Engineer: The target is a LicD family protein. Where does our 66-residue minibinder sit on it?

Target sequence: MKWIMRIFVLLAIVGGAFYYMKSGNGYYLTKQYYVKVTTDSKVENEKLSNGEVLTYHVYDEKVYDKKGEERELKISLQNELEKNQYYLIDWEDRRGIVSKIAKVNQAKIDKGILDKLNANS

Starting binder: LFEYLFDKEFLRFQKMLLFFFKYFGGPPPEEPDQNVILALEFRREFPGEEGEAVLRAAIEARRRRQ

Co-folded model of the target and the binder:
């Protein structure tokens, strides 16, 4: 009997989660930001139970959207970024991650945004 | 009835499912390392065998993509 009741509760949780996912407010929202990597990463080390160590890099950077509005983000990556390099990131607020990142040529960045990125240096 | 719904182990299992959907519901990020970051966040919220298994699965999935 306990398992049947637990299955009903699990179905309710799954149904609620599915509805939340389809709301469009949390799950699929990404926003594009430009970032110039100006700081050294903070290196974090996480030990696994088998003794393996997972190393990742945390960047606290000011980023700018396509309208030029400033935001400060904490970006966690397993690979180190190139210092003084420009990136376009797709940021997902729900999970606090960079869903996509690519180098961008400074010539392709709107001058107003580029000036803001360079002023942060 | 109420006791069946709020068993400590079942509530833990419900929490695990909610965090699993929070971090892994829907399409994976295009950056494969972010799946590992998500799995790490899941393990911080839900430590133990389950969190470790999820993290190891994410690391293995990234390794296969390479």
């Amino acid at each position: 009997m306990k398992w049947i009741m637990r299955i009903f509760v699990l179905l309710a949780i799954v149904g609620g989660a599915f509805y939340y996912m389809k709301s469009g407010n949390g799950y699929y929202l990404t926003k594009q930001y430009y970032v110039k990597v100006t700081t050294d990463s903070k290196v974090e080390n996480e030990k696994l139970s088998n003794g393996e160590v997972l190393t990742y890099h945390v960047y606290d950077e000011k980023v700018y959207d396509k309208k030029g509005e400033e935001r400060e983000l904490k970006i966690s990556l397993q690979n180190e970024l190139e210092k003084n390099q420009y990136y376009l990131i797709d940021w997902e607020d729900r999970r606090g991650i960079v869903s996509k990142i690519a180098k961008v040529n400074q010539a392709k960045i709107d001058k107003g945004i580029l000036d803001k990125l360079n002023a942060n240096s | 009835l109420f006791e069946y719904l709020f068993d400590k182990e079942f509530l833990r299992f419900q929490k695990m499912l909610l965090f699993f959907f929070k971090y892994f519901g829907g399409p994976p990020p295009e950056e494969p390392d972010q799946n590992v970051i998500l799995a790490l966040e899941f393990r911080r919220e839900f430590p133990g065998e389950e969190g470790e298994a999820v993290l190891r699965a994410a690391i293995e999935a990234r390794r296969r993509r390479q």

Analyst: It lies along a largely hydrophobic target helix and across neighbouring strands and loops. All structures and outcomes here are computed predictions, not measurements.

Engineer: In the binder's first helix, Lys22 hydrogen-bonds through its backbone to target Arg94. Assume K22Y is introduced. Is binding predicted to drop?

Analyst: No, it is predicted to stay level. Tyr22 keeps that bond, rests against Arg94 and bonds to its backbone, but the extra contacts bring no clear gain. Lys22 stays.

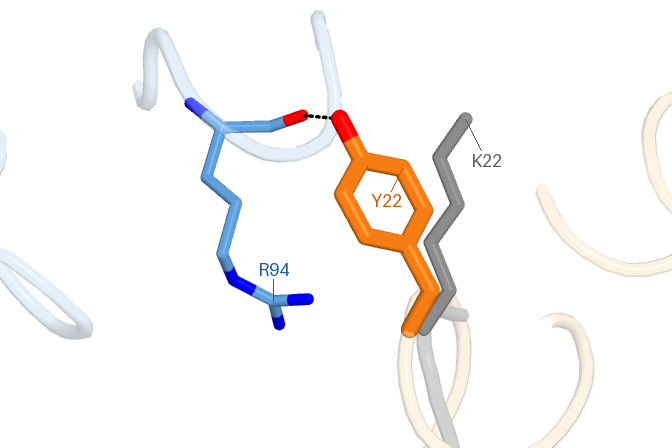
K22Y beside target Arg94, with the old side chain gray, the new one orange and the target blue. In every panel, a dashed line is a polar contact in that particular model; the text counts only contacts that most of the models share.

Engineer: Binder Phe10 touches target Arg6, Val9 and Leu10. Gln34, in the binder's second helix, bonds to the backbone of target Ser76 and Val98 and touches Ile97 and Val98. After F10V with Q34W, does binding go down?

Analyst: Yes, predicted binding falls sharply, and neither change is kept. No reliable pose emerges. Valine may cover too little, or tryptophan may crowd the strands, but their effects cannot be separated.

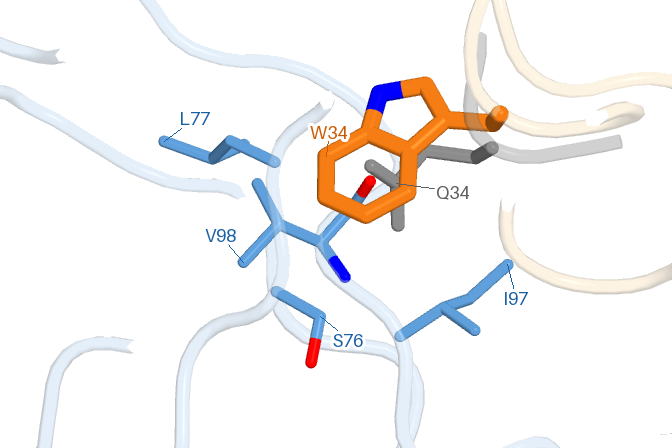
Q34W with target Ser76, Leu77, Ile97 and Val98.

Engineer: Leu40, also in the second helix, lies against target Glu46 and Tyr56. Does the L40N variant hold on as well?

Analyst: No, it is predicted to hold less well, so leucine stays. The pose is uncertain, though polar asparagine plausibly makes a poorer partner for the tyrosine ring.

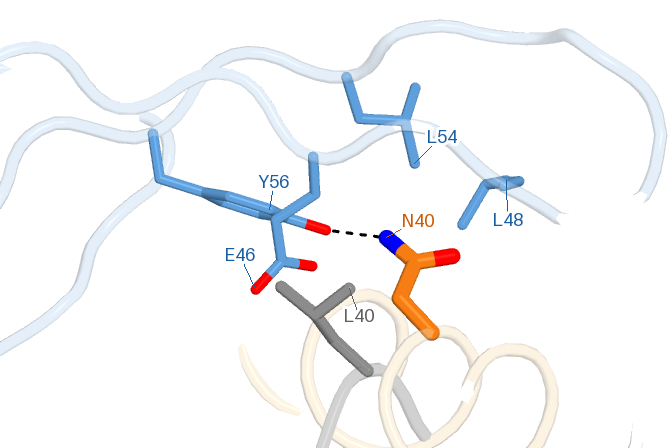
L40N with target Glu46, Leu48, Leu54 and Tyr56.

Engineer: Gln14, in the binder's first helix, touches target Ile13. Is Q14R tolerated without loss of affinity?

Analyst: Yes, with predicted affinity about unchanged. Arginine still meets Ile13, probably through its aliphatic stem, while binder Leu18 loses touch with that residue. The change is not kept.

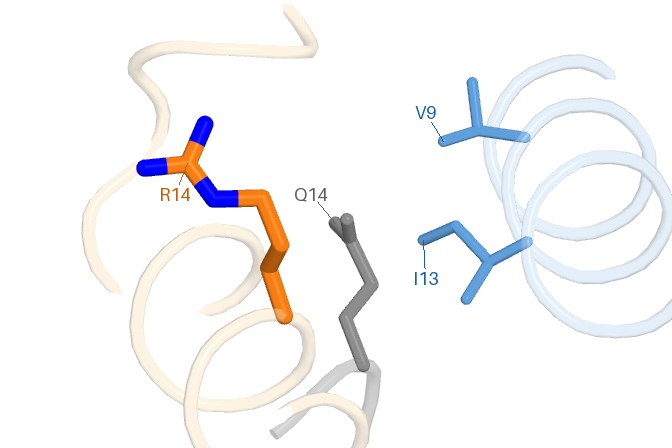
Q14R with target Val9 and Ile13.

Engineer: Back to binder Lys22 and its backbone bond to target Arg94. Does K22E make the binder stickier?

Analyst: Yes, it is predicted to be stickier and becomes the running best. Glu22 nestles against target Tyr27 and Arg94, and its backbone bonds to Tyr28. Binder Tyr23 gains packing against target Arg95, while binder Arg62 loses its bond to target Gln78. A negative side chain may suit the nearby arginines better.

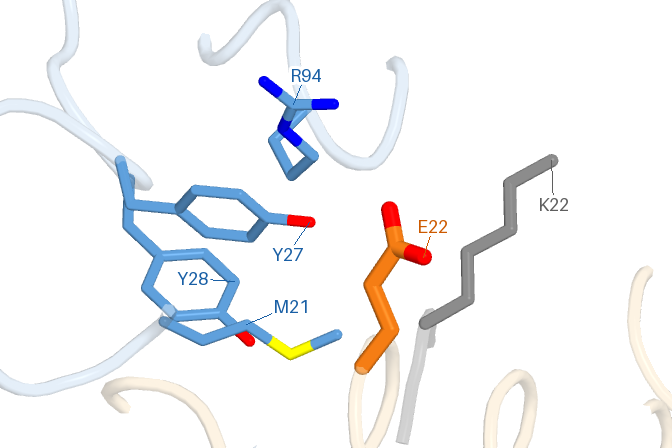
K22E with target Met21, Tyr27, Tyr28 and Arg94.

Engineer: Tyr4, in the binder's opening loop, now touches target Met5. Assume Y4F is introduced. Is binding predicted to drop?

Analyst: No, it is predicted to stay level. Phe4 meets target Met5 and Arg6, and binder Arg62 regains its bond to target Gln78. The hydroxyl seems dispensable here, but the running best is unchanged.

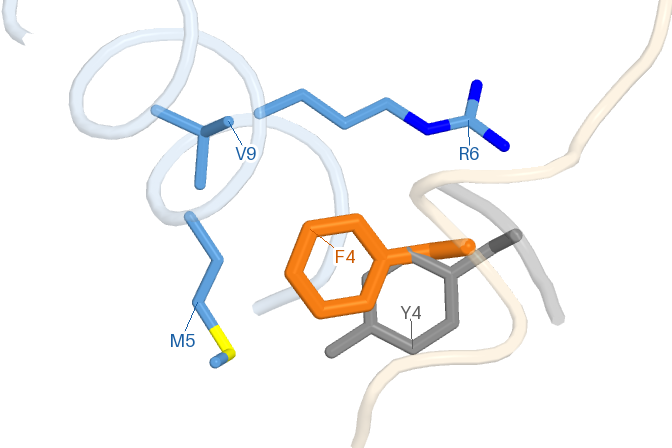
Y4F with target Met5, Arg6 and Val9.

Engineer: Binder Phe21, in the first helix, touches target Val14, and binder Arg62, in the third, touches target Gln78. After F21Q with R62Y, does binding go down?

Analyst: No, predicted binding goes up instead, and both changes carry forward. Gln21 meets target Met21, while Tyr62 lies against target Gln78 and hydrogen-bonds to Asn79. Binder Val36 also reaches Gln78. A ring with a hydroxyl may suit that polar loop, but neither change can be credited alone.

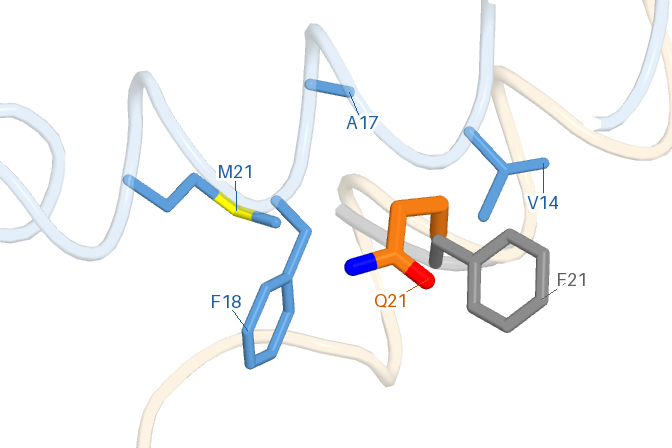
F21Q with target Val14, Ala17, Phe18 and Met21.

Engineer: Binder Glu22 now touches target Tyr27 and Arg94 and bonds to Tyr27 and Tyr28. Does the E22Y variant hold on as well?

Analyst: No, its modelled hold is weaker, so Glu22 stays. Tyrosine engages only Arg94, and binder Arg56 loses a bond to target Ser49. Tyrosine merely matches lysine in the earlier variant, which suggests that glutamate's charge or its reach to the target tyrosines matters.

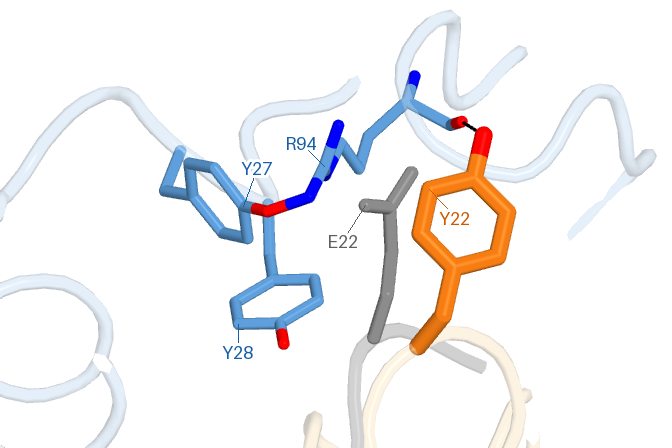
E22Y with target Tyr27, Tyr28 and Arg94.

Engineer: In this running best, binder Tyr4 touches target Met1, Lys2 and Met5 and bonds to the backbone of Lys2 and Trp3. Is Y4F tolerated here without loss of affinity?

Analyst: Yes, and predicted affinity even improves, so it is kept. Phe4 settles against target Met5 and Arg6, with its backbone bonding to Arg6, while binder Glu22 loses its bond to target Tyr27. The new backbone bond may help. Since the same change is neutral earlier, its value seems to depend on the surrounding design.

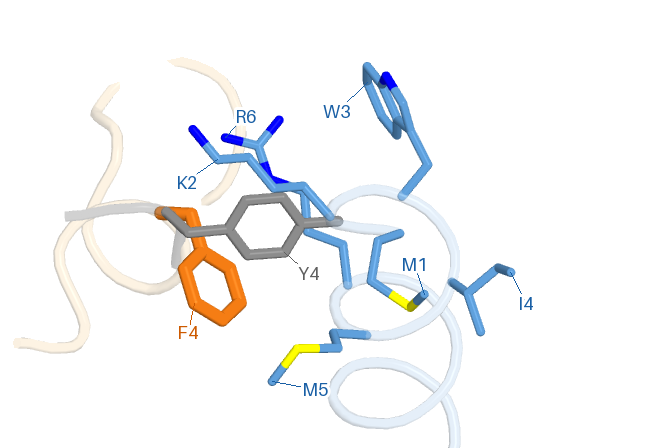
Y4F with target Met1 through Arg6.

Engineer: Leu18, in the binder's first helix, sits against target Ile13 and Val14. Does L18F make the binder stickier?

Analyst: No, it is predicted to be less sticky, so leucine stays. The ring meets the target's Phe18 instead. Binder Phe2 and Glu22 gain contacts, but Phe4 loses its packing and Asp7 its salt bridge to target Arg6. The added bulk may shift how the two helices meet.

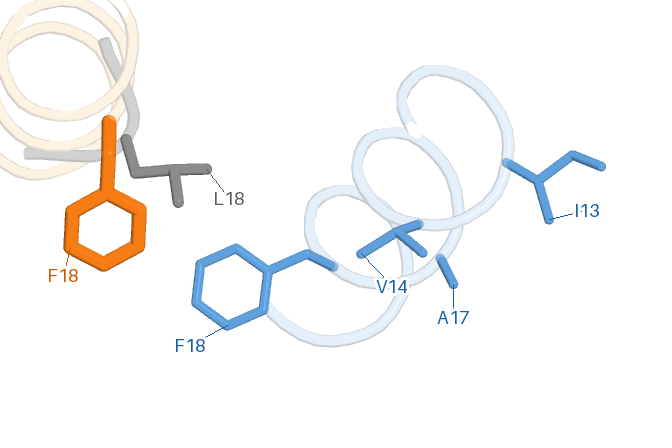
L18F with target Ile13, Val14, Ala17 and Phe18.

Engineer: The binder's Glu52, in its third helix, touches target Leu48 and Ser49 and bonds to that serine's backbone and side chain. Assume E52W is introduced. Is binding predicted to drop?

Analyst: Yes, it is predicted to drop, and glutamate stays. Tryptophan only leans on Ser49, and binder Arg43 loses its bond to target Lys47, though binder Phe4 gains target Lys2. The ring probably cannot replace a carboxylate's hydrogen bonds.

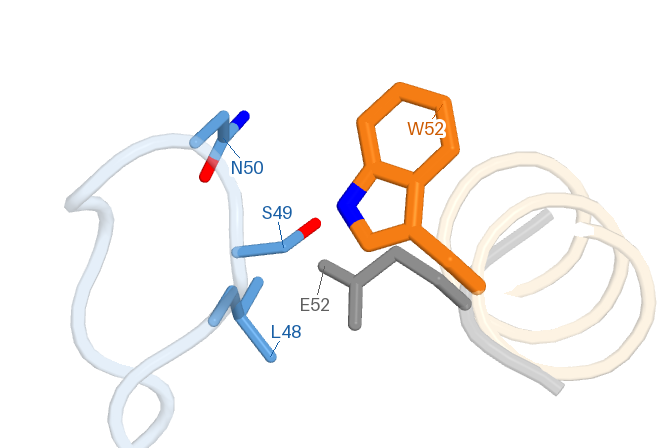
E52W with target Leu48, Ser49 and Asn50.

Engineer: Asp7, in the binder's opening loop, forms a salt bridge with target Arg6, and Leu38, in its second helix, touches target Arg95 and Ile97. After D7Q with L38I, does binding go down?

Analyst: Yes, predicted binding goes down, and neither is kept. Ile38 retains both neighbours, but Gln7 finds no lasting partner, and binder Phe4 and Phe10 stop packing against Arg6. That points toward the lost charge pair, although the variant does not isolate it.

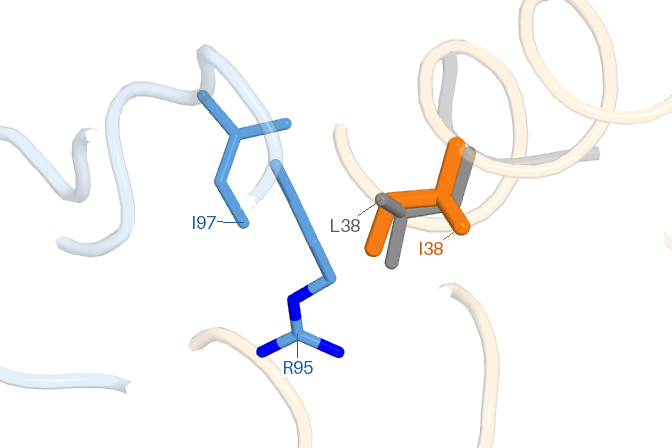
L38I with target Arg95 and Ile97.

Engineer: Arg44, in the binder's second helix, forms a salt bridge with target Glu46 and a hydrogen bond with Tyr56. Does the R44F variant hold on as well?

Analyst: No, it is predicted to hold far less well, so arginine stays. The variant cannot be placed with confidence, but phenylalanine can supply neither interaction, which is the likely cause.

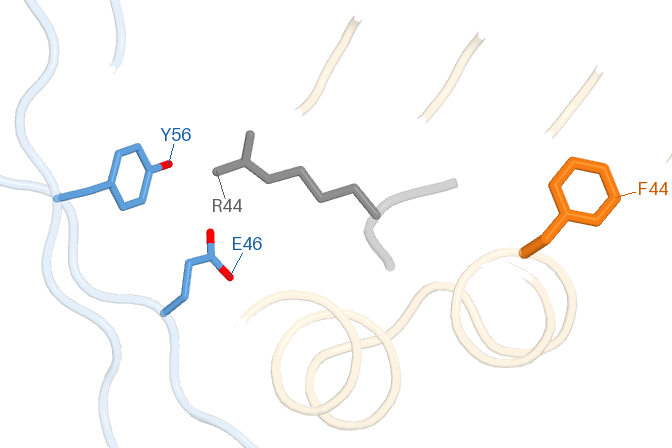
R44F, overlaid on the earlier design's pose, with target Glu46 and Tyr56.

Engineer: Binder Gln34 still bonds to the backbone of target Ser76 and Val98. Is Q34H tolerated without loss of affinity?

Analyst: No, much of the predicted affinity is lost, and glutamine stays. Histidine keeps both bonds and even adds target Leu77, so local contacts do not explain it. Elsewhere, binder Glu31 loses its bond to target Ile101, and binder Tyr62 lets go of target Gln78 and Asn79. Perhaps fitting a ring here displaces other parts of the binder.

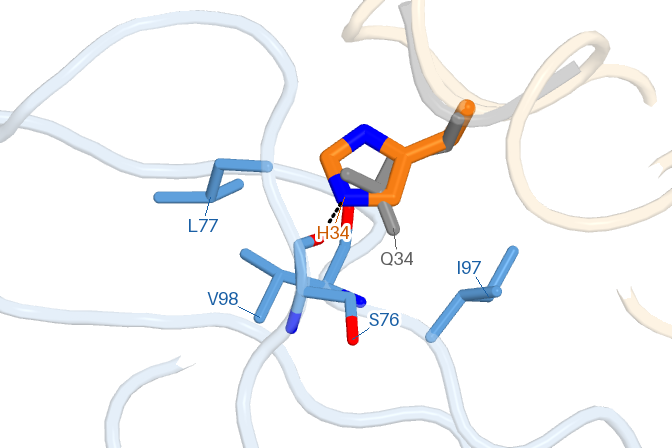
Q34H with target Ser76, Leu77, Ile97 and Val98.

Engineer: Binder Glu22 now touches target Met21, Tyr27 and Arg94, and its backbone bonds to Tyr28. Does E22P make the binder stickier?

Analyst: No, it is predicted to be far less sticky, and glutamate stays. Proline only grazes the target loops. Binder Gln21 takes over the bond to Tyr28, but binder Gln14, Leu17 and Tyr23 lose packing. Lacking a backbone NH, proline probably distorts this end of the helix.

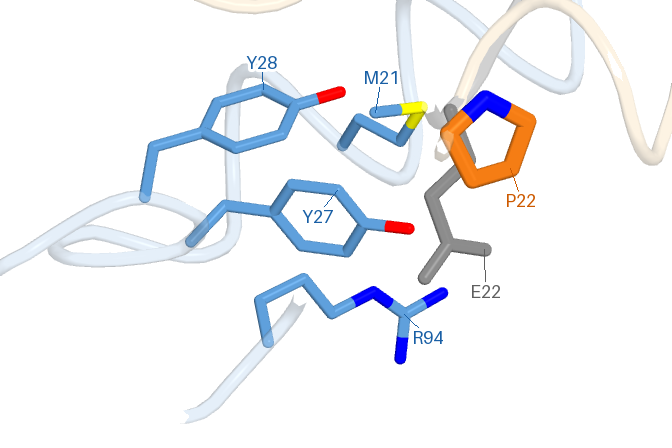
E22P with target Met21, Tyr27, Tyr28 and Arg94.

Engineer: Pro29, in the loop after the binder's first helix, touches target Ile97. Arg43, in its second helix, pairs with target Glu46 and bonds to the backbone of Lys47. Assume P29S and R43Y are introduced. Is binding predicted to drop?

Analyst: Yes, it is predicted to drop, and neither is kept. Ser29 bonds to the backbone of target Val98 and Ser99, but binder Glu31 loses its backbone pairing with Ser99. Tyr43 merely touches Glu46. Either the disturbed loop or the lost salt bridge could be responsible.

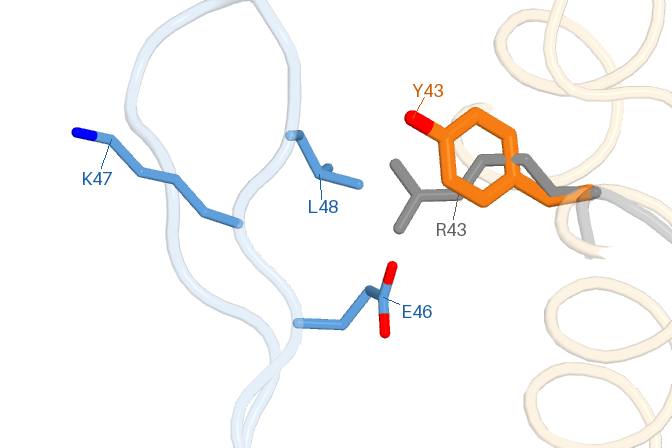
R43Y with target Glu46, Lys47 and Leu48.

Engineer: Which design is best overall?

Analyst: The one carrying Y4F, F21Q, K22E and R62Y. Its interface is confidently modelled, and it is predicted to bind far better than the start.

Its sequence: LFEFLFDKEFLRFQKMLLFFQEYFGGPPPEEPDQNVILALEFRREFPGEEGEAVLRAAIEAYRRRQ

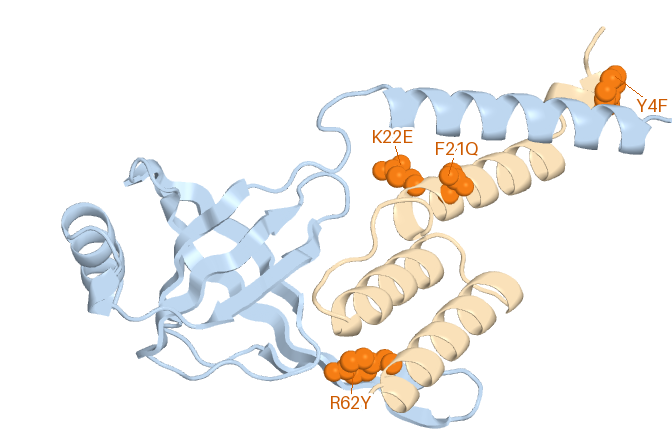
The final complex, with the target pale blue, the binder pale orange and the changed side chains as orange spheres.

Engineer: What does this target want from a binder?

Analyst: Along the target helix, the predictions favor hydrophobic binder residues such as Phe4, Phe10 and Leu18, probably helped by Asp7 facing target Arg6. Beside target Tyr27 and Arg94, they favor glutamate at binder position 22. Across the strands, they favor binder Gln34 bonding to the target backbone, with Leu40 and Arg44 facing target Glu46 and Tyr56, and the binder's loop paired with target Ser99. Binder Glu52 suits target Ser49, while binder Gln21 and Tyr62 are supported only as a pair.

They disfavor proline at 22, asparagine at 40, and the rings tried at 18, 34, 44 and 52. Extra contacts alone are no guide, since a change can gain them locally while costing others across the interface.